The starting design was a 63-residue minibinder, built from a short strand, a loop and three helices, that sat against a TonB C-terminal domain-containing protein from Bacteroidota.

Target sequence: MLTFVGSISFAQEIEKEEPLTIEEEKIDTDVFVIVEQMPEFPGGQDSLYKFLGANIVYPNKAKKDGVEGKVYINFTIEKDGSINEVKVLRSVHPLLDEEAVRVVESFPKWKPGKQKGKTVRVSYNLPLNFVLNKKDTKEKKRKKK

Starting binder sequence: GPYGVEFLPPGTQAQQIEALRRRLERRRTPEKERLLRQAEEAHARGDDLELFARLFQEWMDAD

Modelled complex:
Amino acid sequence: MLTFVGSISFAQEIEKEEPLTIEEEKIDTDVFVIVEQMPEFPGGQDSLYKFLGANIVYPNKAKKDGVEGKVYINFTIEKDGSINEVKVLRSVHPLLDEEAVRVVESFPKWKPGKQKGKTVRVSYNLPLNFVLNKKDTKEKKRKKK
Amino acid sequence: GPYGVEFLPPGTQAQQIEALRRRLERRRTPEKERLLRQAEEAHARGDDLELFARLFQEWMDAD
């Protein structure tokens, strides 16, 4: 029966507080949702749409099961432009969520946001609408008006 | 690219609000005006990602 010195292997909760060196410096909670200069996908918004169109794959099992809907992904654009802290804020189905997360995790580095002349970490939202019949979207209907 | 996926306005919360305002100018409804105001209020608070996401999606669904 393994007991435990190894229970310390789950680190932080077992820690009474002193091997803090790693955790405290790695947790940067200053993430901005309001910035003076917006982060930007390389090449701009048109390039972002092109990247998404080329890289998102509607999962075959989701198609067969009739699964559709809006997945809302939030992620952090770091000060160096890398993508981190990817999370699903509003879920539809594991297969759609997994595909949305996969694509976000495949992003190249972005141009980071700036606040008061400094690069900052910025929260960014990507809502994706998985639709099984694309011919008459709500956006297309609105354009006619 | 997959034909089964439509791209709703991505962005920071500020960018998403601006996108909603532009869409509202093309077609106003009282429900969308109210939802936009609620999203603006959530945005001003700056730290309620789930509330903002819900309001954004409700706005997009209000047709």
């Amino acid at each position: 029966m393994l007991t435990f010195v190894g229970s310390i292997s789950f680190a932080q909760e077992i820690e009474k507080e002193e091997p803090l060196t790693i955790e405290e410096e790695k947790i940067d909670t200053d993430v901005f949702v309001i910035v003076e200069q917006m982060p930007e996908f390389p090449g701009g918004q048109d390039s972002l749409y092109k990247f998404l169109g080329a890289n998102i794959v509607y999962p075959n099992k989701a198609k067969k099961d009739g699964v559709e809907g809006k997945v809302y992904i939030n992620f952090t654009i770091e000060k160096d432009g890398s993508i981190n802290e990817v999370k699903v804020l509003r879920s539809v189905h594991p297969l759609l969520d997994e595909e949305a997360v996969r694509v976000v995790e495949s992003f190249p580095k972005w141009k980071p946001g700036k606040q008061k002349g400094k690069t900052v970490r910025v929260s960014y939202n990507l809502p994706l609408n998985f639709v099984l019949n694309k011919k008459d979207t709500k956006e297309k209907k609105r354009k006619k008006k | 690219g997959p034909y089964g996926v439509e791209f709703l306005p991505p962005g920071t919360q500020a960018q998403q609000i601006e996108a909603l305002r532009r869409r509202l100018e093309r077609r106003r409804t009282p429900e969308k005006e109210r939802l936009l105001r609620q999203a603006e209020e959530a945005h001003a608070r700056g730290d309620d990602l789930e509330l903002f996401a819900r309001l954004f999606q409700e706005w997009m669904d209000a047709d």

Every structure and outcome described here is a computed prediction, with no measurement behind it.

The binder's strand and loop ran alongside a target strand, with backbone hydrogen bonds joining binder G4, E6, L8 and G11 to target V131, N129, P127 and N125, respectively. Beside this seam, binder V5 and F7 covered a hydrophobic patch. The binder's third helix lay across target Y72, L89 and R90, and its D61 formed a salt bridge with target K70. Each trial mutated the best binder so far, called the reference, which at first was the starting design.

Trial 1 made A53R in the third helix, where alanine nestled against target Y72, L89 and R90. Relative to the reference, the mutation greatly weakened the predicted association. The variant could not be placed reliably on the target. Arginine probably brought too much bulk to a close contact, along with a positive charge beside target R90.

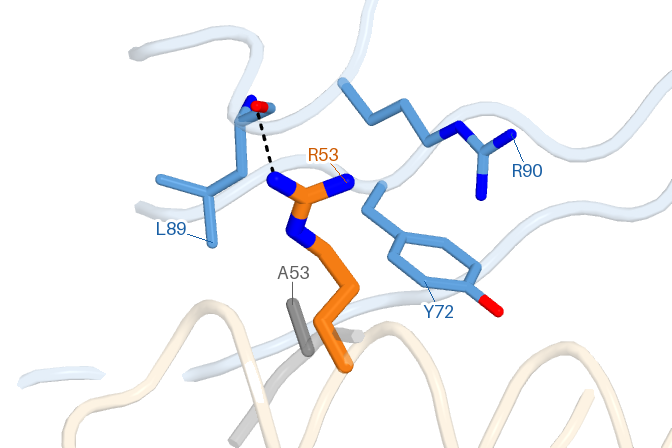
A53R beside target Y72, L89 and R90, with the old side chain gray, the new one orange and target residues blue. Dashes in these pictures mark polar contacts in a single prediction; the discussion ignores those that don't recur across predictions.

Trial 2 combined H43M, at a second-helix histidine touching target V33 and I34, with A53V at the same third-helix alanine. Predicted affinity was lowered. Binder M43 made no lasting contact, while V53 kept target Y72 but lost L89 and R90. Either loss could have contributed.

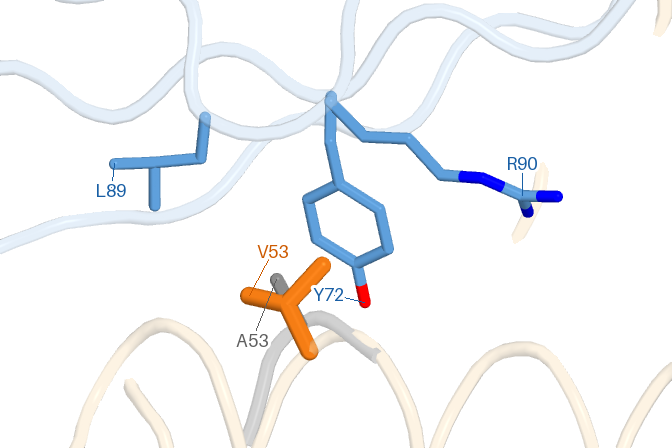
A53V with target Y72, L89 and R90.

Trial 3 paired P2W with T12V. The proline had no persistent partner, and the loop threonine only brushed the target around M38 and Y124. The variant was predicted to associate far less readily than the reference. No dependable binding geometry emerged, and the sparse original contacts did not explain why.

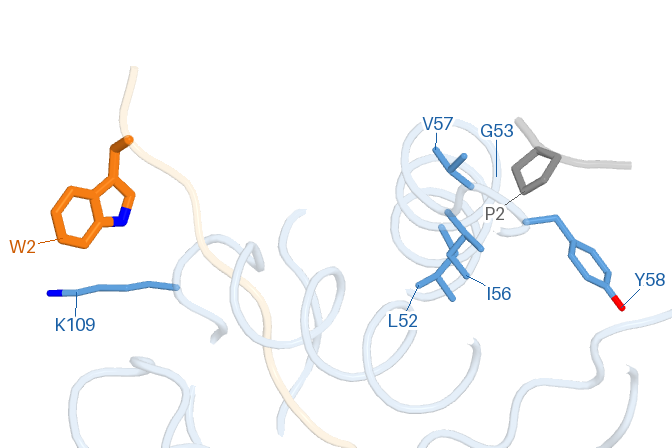
P2W laid onto the reference pose, near target L52, I56 and Y58.

Trial 4 introduced V5T, at a strand valine resting on target I56, L128 and F130, and A53K, at the alanine facing target R90. The model expected binding to fall sharply and found no convincing complex. A hydroxyl on a hydrophobic patch and a long cation beside arginine were both plausible liabilities.

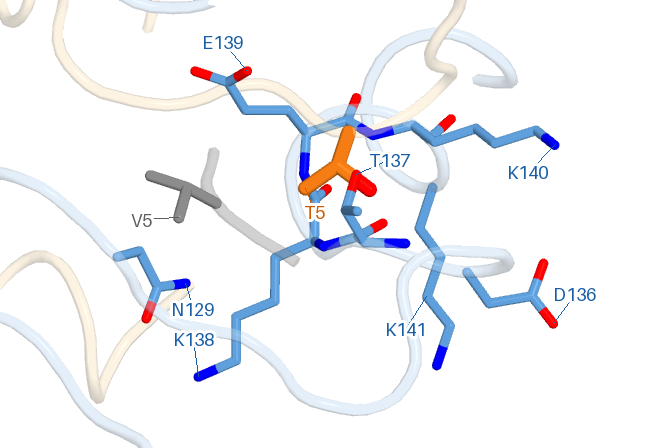
V5T laid onto the reference pose, with target N129, D136 and K138.

Trial 5 changed that valine alone, with V5D opposite target I56, L128 and F130. This severely weakened the computed association, leaving the binder without a well-defined position. Burying a carboxylate among nonpolar side chains strips away its water without supplying a partner, which probably accounted for the loss.

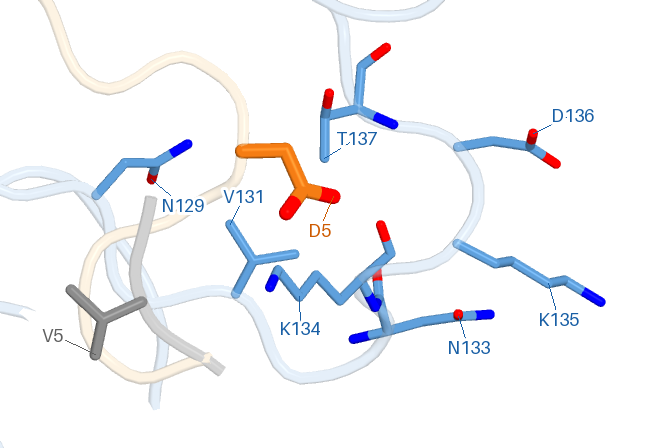
V5D laid onto the reference pose, with target N129, V131 and N133.

Trial 6 tested A53I at the alanine enclosed by target Y72, L89 and R90. Predicted affinity was greatly lowered, and no trustworthy arrangement was found. Because isoleucine is uncharged and hydrophobic, the result suggested that bulk alone could disrupt this site.

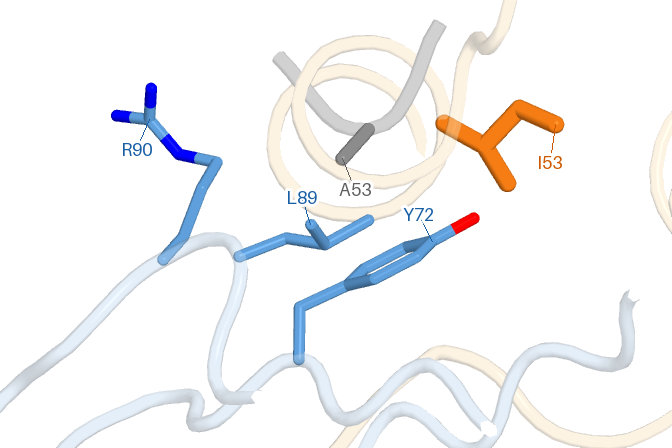
A53I laid onto the reference pose, beside target Y72, L89 and R90.

Trial 7 joined K32G, at a second-helix lysine with no regular target contact, to D61E, at the aspartate paired with target K70. The variant was expected to associate much less readily, and its placement was uncertain. Glycine may have loosened the helix, or the longer acid may have suited the salt bridge poorly.

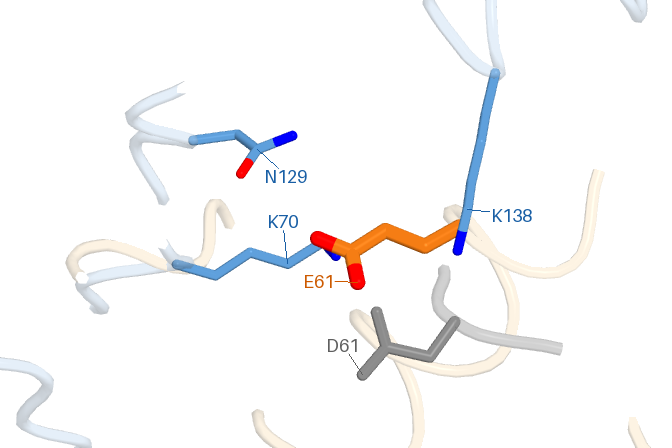
D61E laid onto the reference pose, with target K70, N129 and K138.

Trial 8 made F52Y in the third helix, where phenylalanine only grazed target Y72 and N125. The model expected binding to fall steeply and settled on no clear geometry. Such light contacts offered little explanation, although the added hydroxyl might have disturbed the binder's own core.

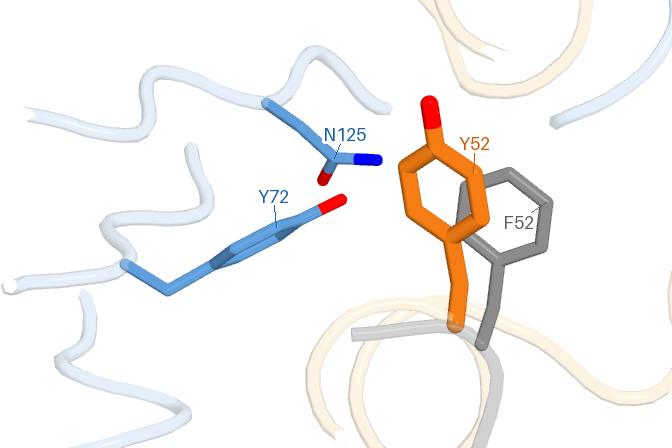
F52Y laid onto the reference pose, near target Y72 and N125.

Trial 9 placed G11Y in the loop, where the glycine backbone was hydrogen-bonded to that of target N125. The mutation greatly weakened the predicted association, and no credible complex remained. Glycine permits close approaches and unusual backbone angles, either of which this loop may have needed.

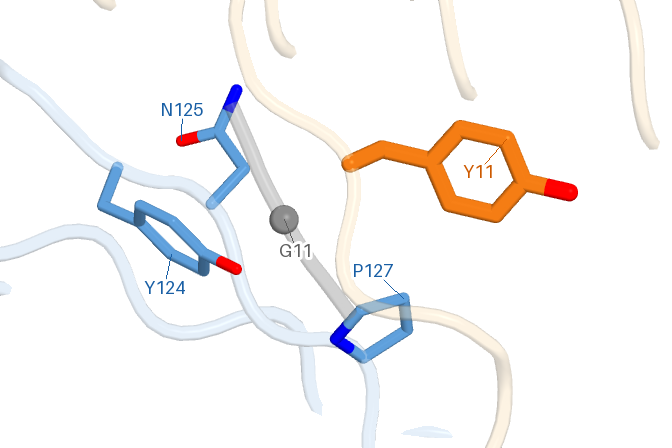
G11Y with target Y124, N125 and P127.

Trial 10 combined G4S, at the strand glycine bonded to target V131, with P9F, at a loop proline that skimmed target P127. Predicted affinity was greatly raised, and this variant replaced the starting design as the reference. Both new residues kept their predecessors' contacts. Elsewhere, binder P2 gained a backbone hydrogen bond with target N133, binder F7 reached target I56, and binder G11 bonded further to target N125, although some packing was lost, including that of binder L49 with target L89. Serine favors strand geometry more than glycine does and may have steadied the seam, but neither mutation was tested alone.

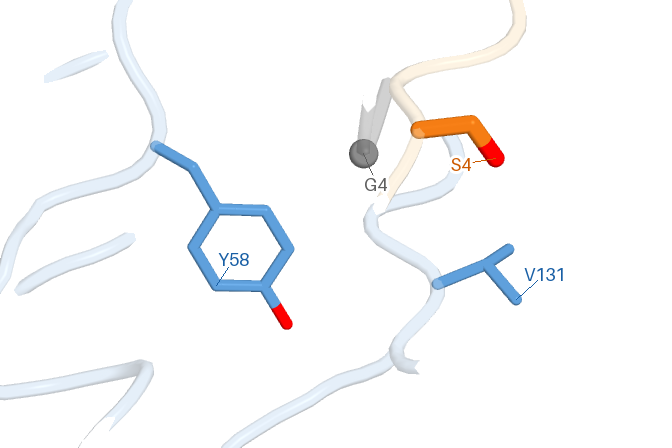
G4S with target Y58 and V131.

Trial 11 added E6Q and A53W to the new reference. The glutamate had hydrogen-bonded to target N129, and the alanine still met target Y72, L89 and R90. The variant was predicted to associate far less readily. Both replacements kept those partners, but binder T12 lost its hold on target M38 and Y124, and binder G11 lost its added bond to target N125. The large ring may have shifted the binder, though E6Q could have contributed too.

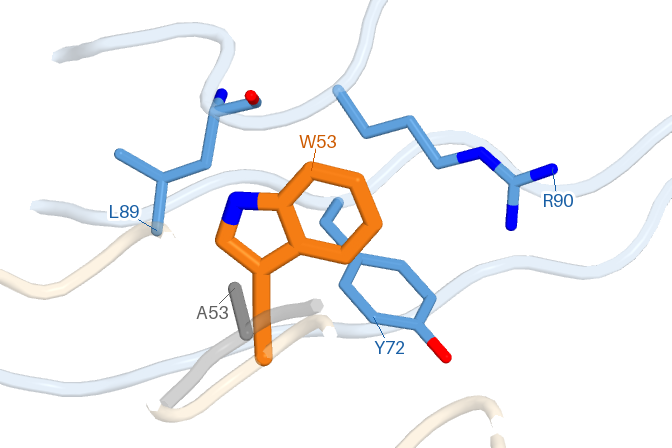
A53W with target Y72, L89 and R90.

Trial 12 made F7I, replacing a ring that spanned target Y49, L52, G53, I56 and L128. The model expected binding to hold about level, and the reference was retained. Isoleucine touched only target Y49 and L52, suggesting that a compact, branched hydrophobe could serve without the ring's full reach.

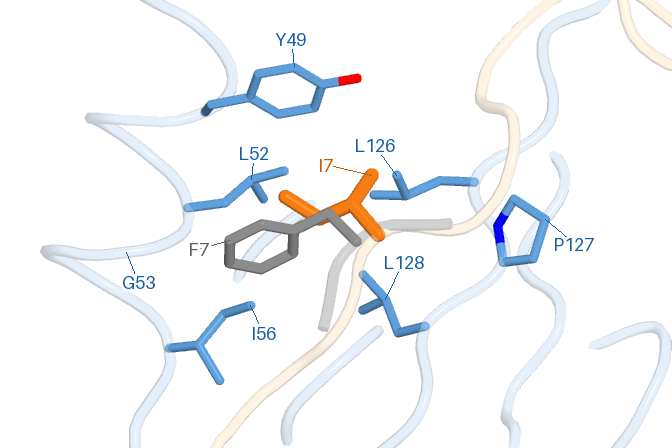
F7I with target Y49, L52, G53, I56 and L128.

Trial 13 coupled F7S, at the same ring, with L8V, at a leucine that touched target K70, P127 and N129 and shared a backbone hydrogen bond with P127. Together they greatly weakened the modelled association, and the binder's position could not be established. Removing hydrophobic cover with serine was a likely cause, but its effect was inseparable from that of valine.

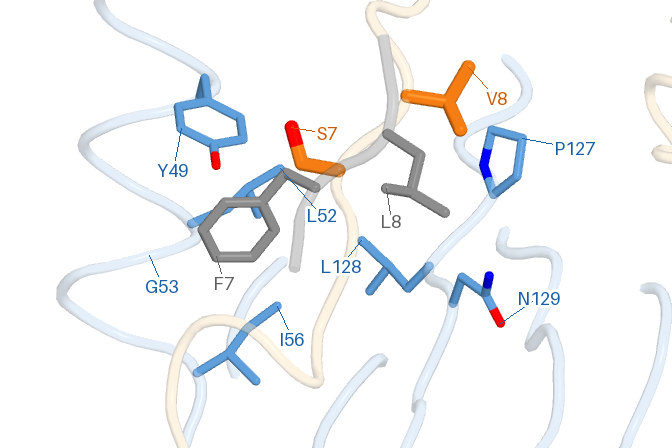
F7S and L8V with target Y49, L52, I56, P127 and N129.

Trial 14 paired P2R, at the proline whose backbone bonded to target N133, with Q57V, at a third-helix glutamine that touched target K70 and hydrogen-bonded to target R90. Predicted affinity was neither appreciably raised nor lowered, so the reference stood. Binder R2 kept the backbone bond, while V57 lay against target K70, Y72 and R90. New packing may have offset the missing glutamine hydrogen bond.

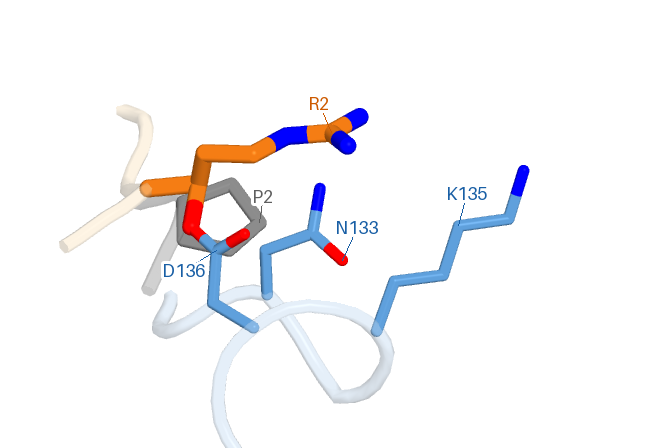
P2R with target N133, K135 and D136.

Trial 15 brought together Y3E, at a strand tyrosine now leaning on target Y58 and K63, and H43M, at the histidine touching target I34. The variant was expected to associate much less readily than the reference. Binder E3 gained a salt bridge with target K63, but M43 again lost its footing and some loop contacts disappeared. The ion pair apparently could not compensate for the combined losses.

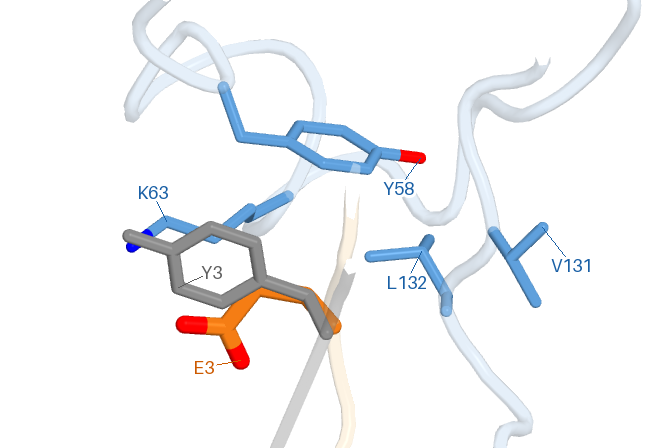
Y3E with target Y58, K63, V131 and L132.

Trial 16 tested F7M at the ring stretching from target Y49 to I56 and L128. The model expected binding to fall. Methionine settled on target L48, Y49, L52 and L126, while binder P10 lost contact with target L48 and Y49. Since isoleucine had also given up target I56 and L128 without evident cost, the likelier problems were methionine's flexibility or its displacement of the nearby proline.

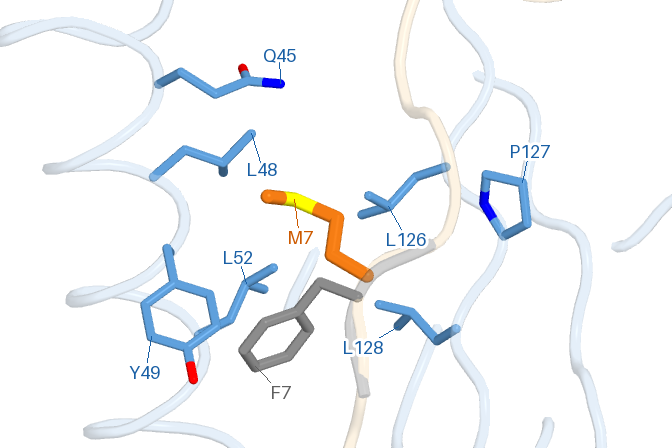
F7M with target L48, Y49, L52, L126 and L128.

Trial 17 combined F7H, on that hydrophobic patch, with G11Y, at the glycine bonded to target N125. The pair severely weakened the predicted association and yielded no reliable complex. G11Y had been damaging by itself, so the cost of the more polar histidine ring could not be judged.

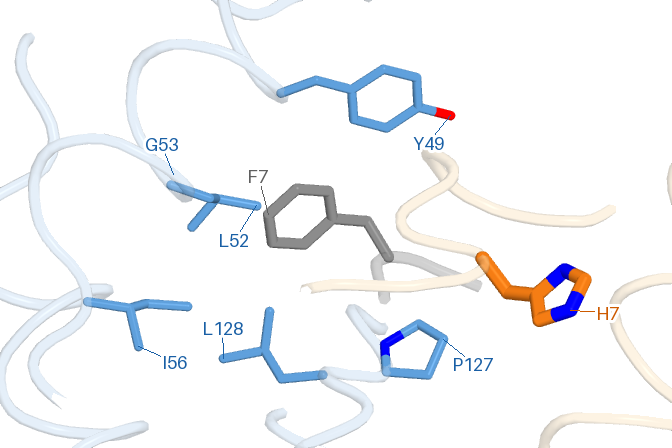
F7H with target Y49, L52, I56 and L128.

Trial 18 made L8P at the loop leucine that contacted target K70, P127 and N129. Predicted affinity was raised, and the variant became the reference. Proline touched only target P127 and, lacking an amide hydrogen, no longer made the backbone bond to it. The contacts therefore did not explain the gain, but proline may have held the loop closer to its bound shape.

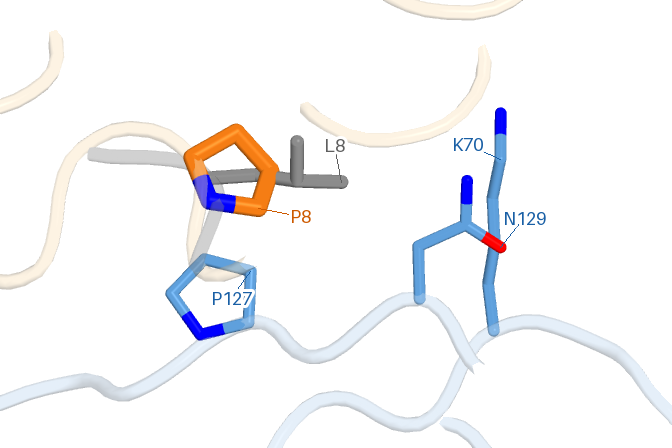
L8P with target K70, P127 and N129.

Trial 19 paired T12N, at the threonine resting on target M38 and Y124, with A53M, at the alanine against target Y72, L89 and R90. The variant was predicted to associate far less readily, with no well-supported placement. This fitted the pattern of larger residues at binder position 53, although losing threonine's methyl group may also have mattered.

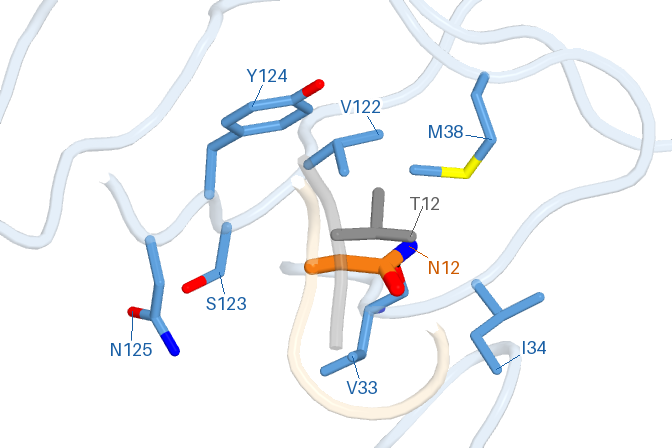
T12N with target V33, M38, Y124 and N125.

The best design overall was the variant from trial 18, carrying G4S, L8P and P9F. It had a confidently modelled interface and was predicted to bind far better than the starting design.

Final binder sequence: GPYSVEFPFPGTQAQQIEALRRRLERRRTPEKERLLRQAEEAHARGDDLELFARLFQEWMDAD

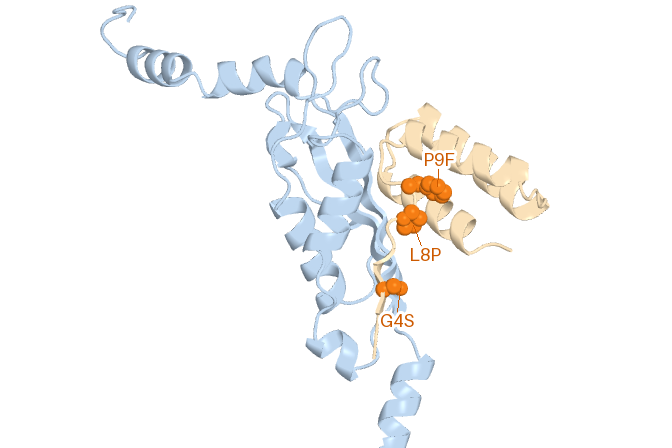
The whole final complex, with the target pale blue, the binder pale orange and the side chains changed by G4S, L8P and P9F as orange spheres.

The predictions favored a binder whose strand and loop paired through the backbone with the target from N125 to N133. Along this seam they preferred serine at binder position 4 together with phenylalanine at 9, proline at 8 and glycine at 11. Beside it they favored hydrophobic cover, with valine at binder position 5 against target I56 and F130, and phenylalanine or isoleucine at 7 against target Y49 and L52. In the third helix they favored a small alanine at 53 against target Y72, L89 and R90, and phenylalanine over tyrosine at 52. Binder F56, against target Y72 and P127, and Q16, hydrogen-bonded to target Y72 and N125, also formed part of the interface but were never varied.

The changes most clearly disfavored in the binder were added bulk at 53, a carboxylate at 5 and tyrosine at 11 or 52, with a smaller predicted penalty for methionine at 7. Keeping binder Y3, T12, H43 and the salt-bridging D61 also looked prudent, though that evidence came only from paired mutations.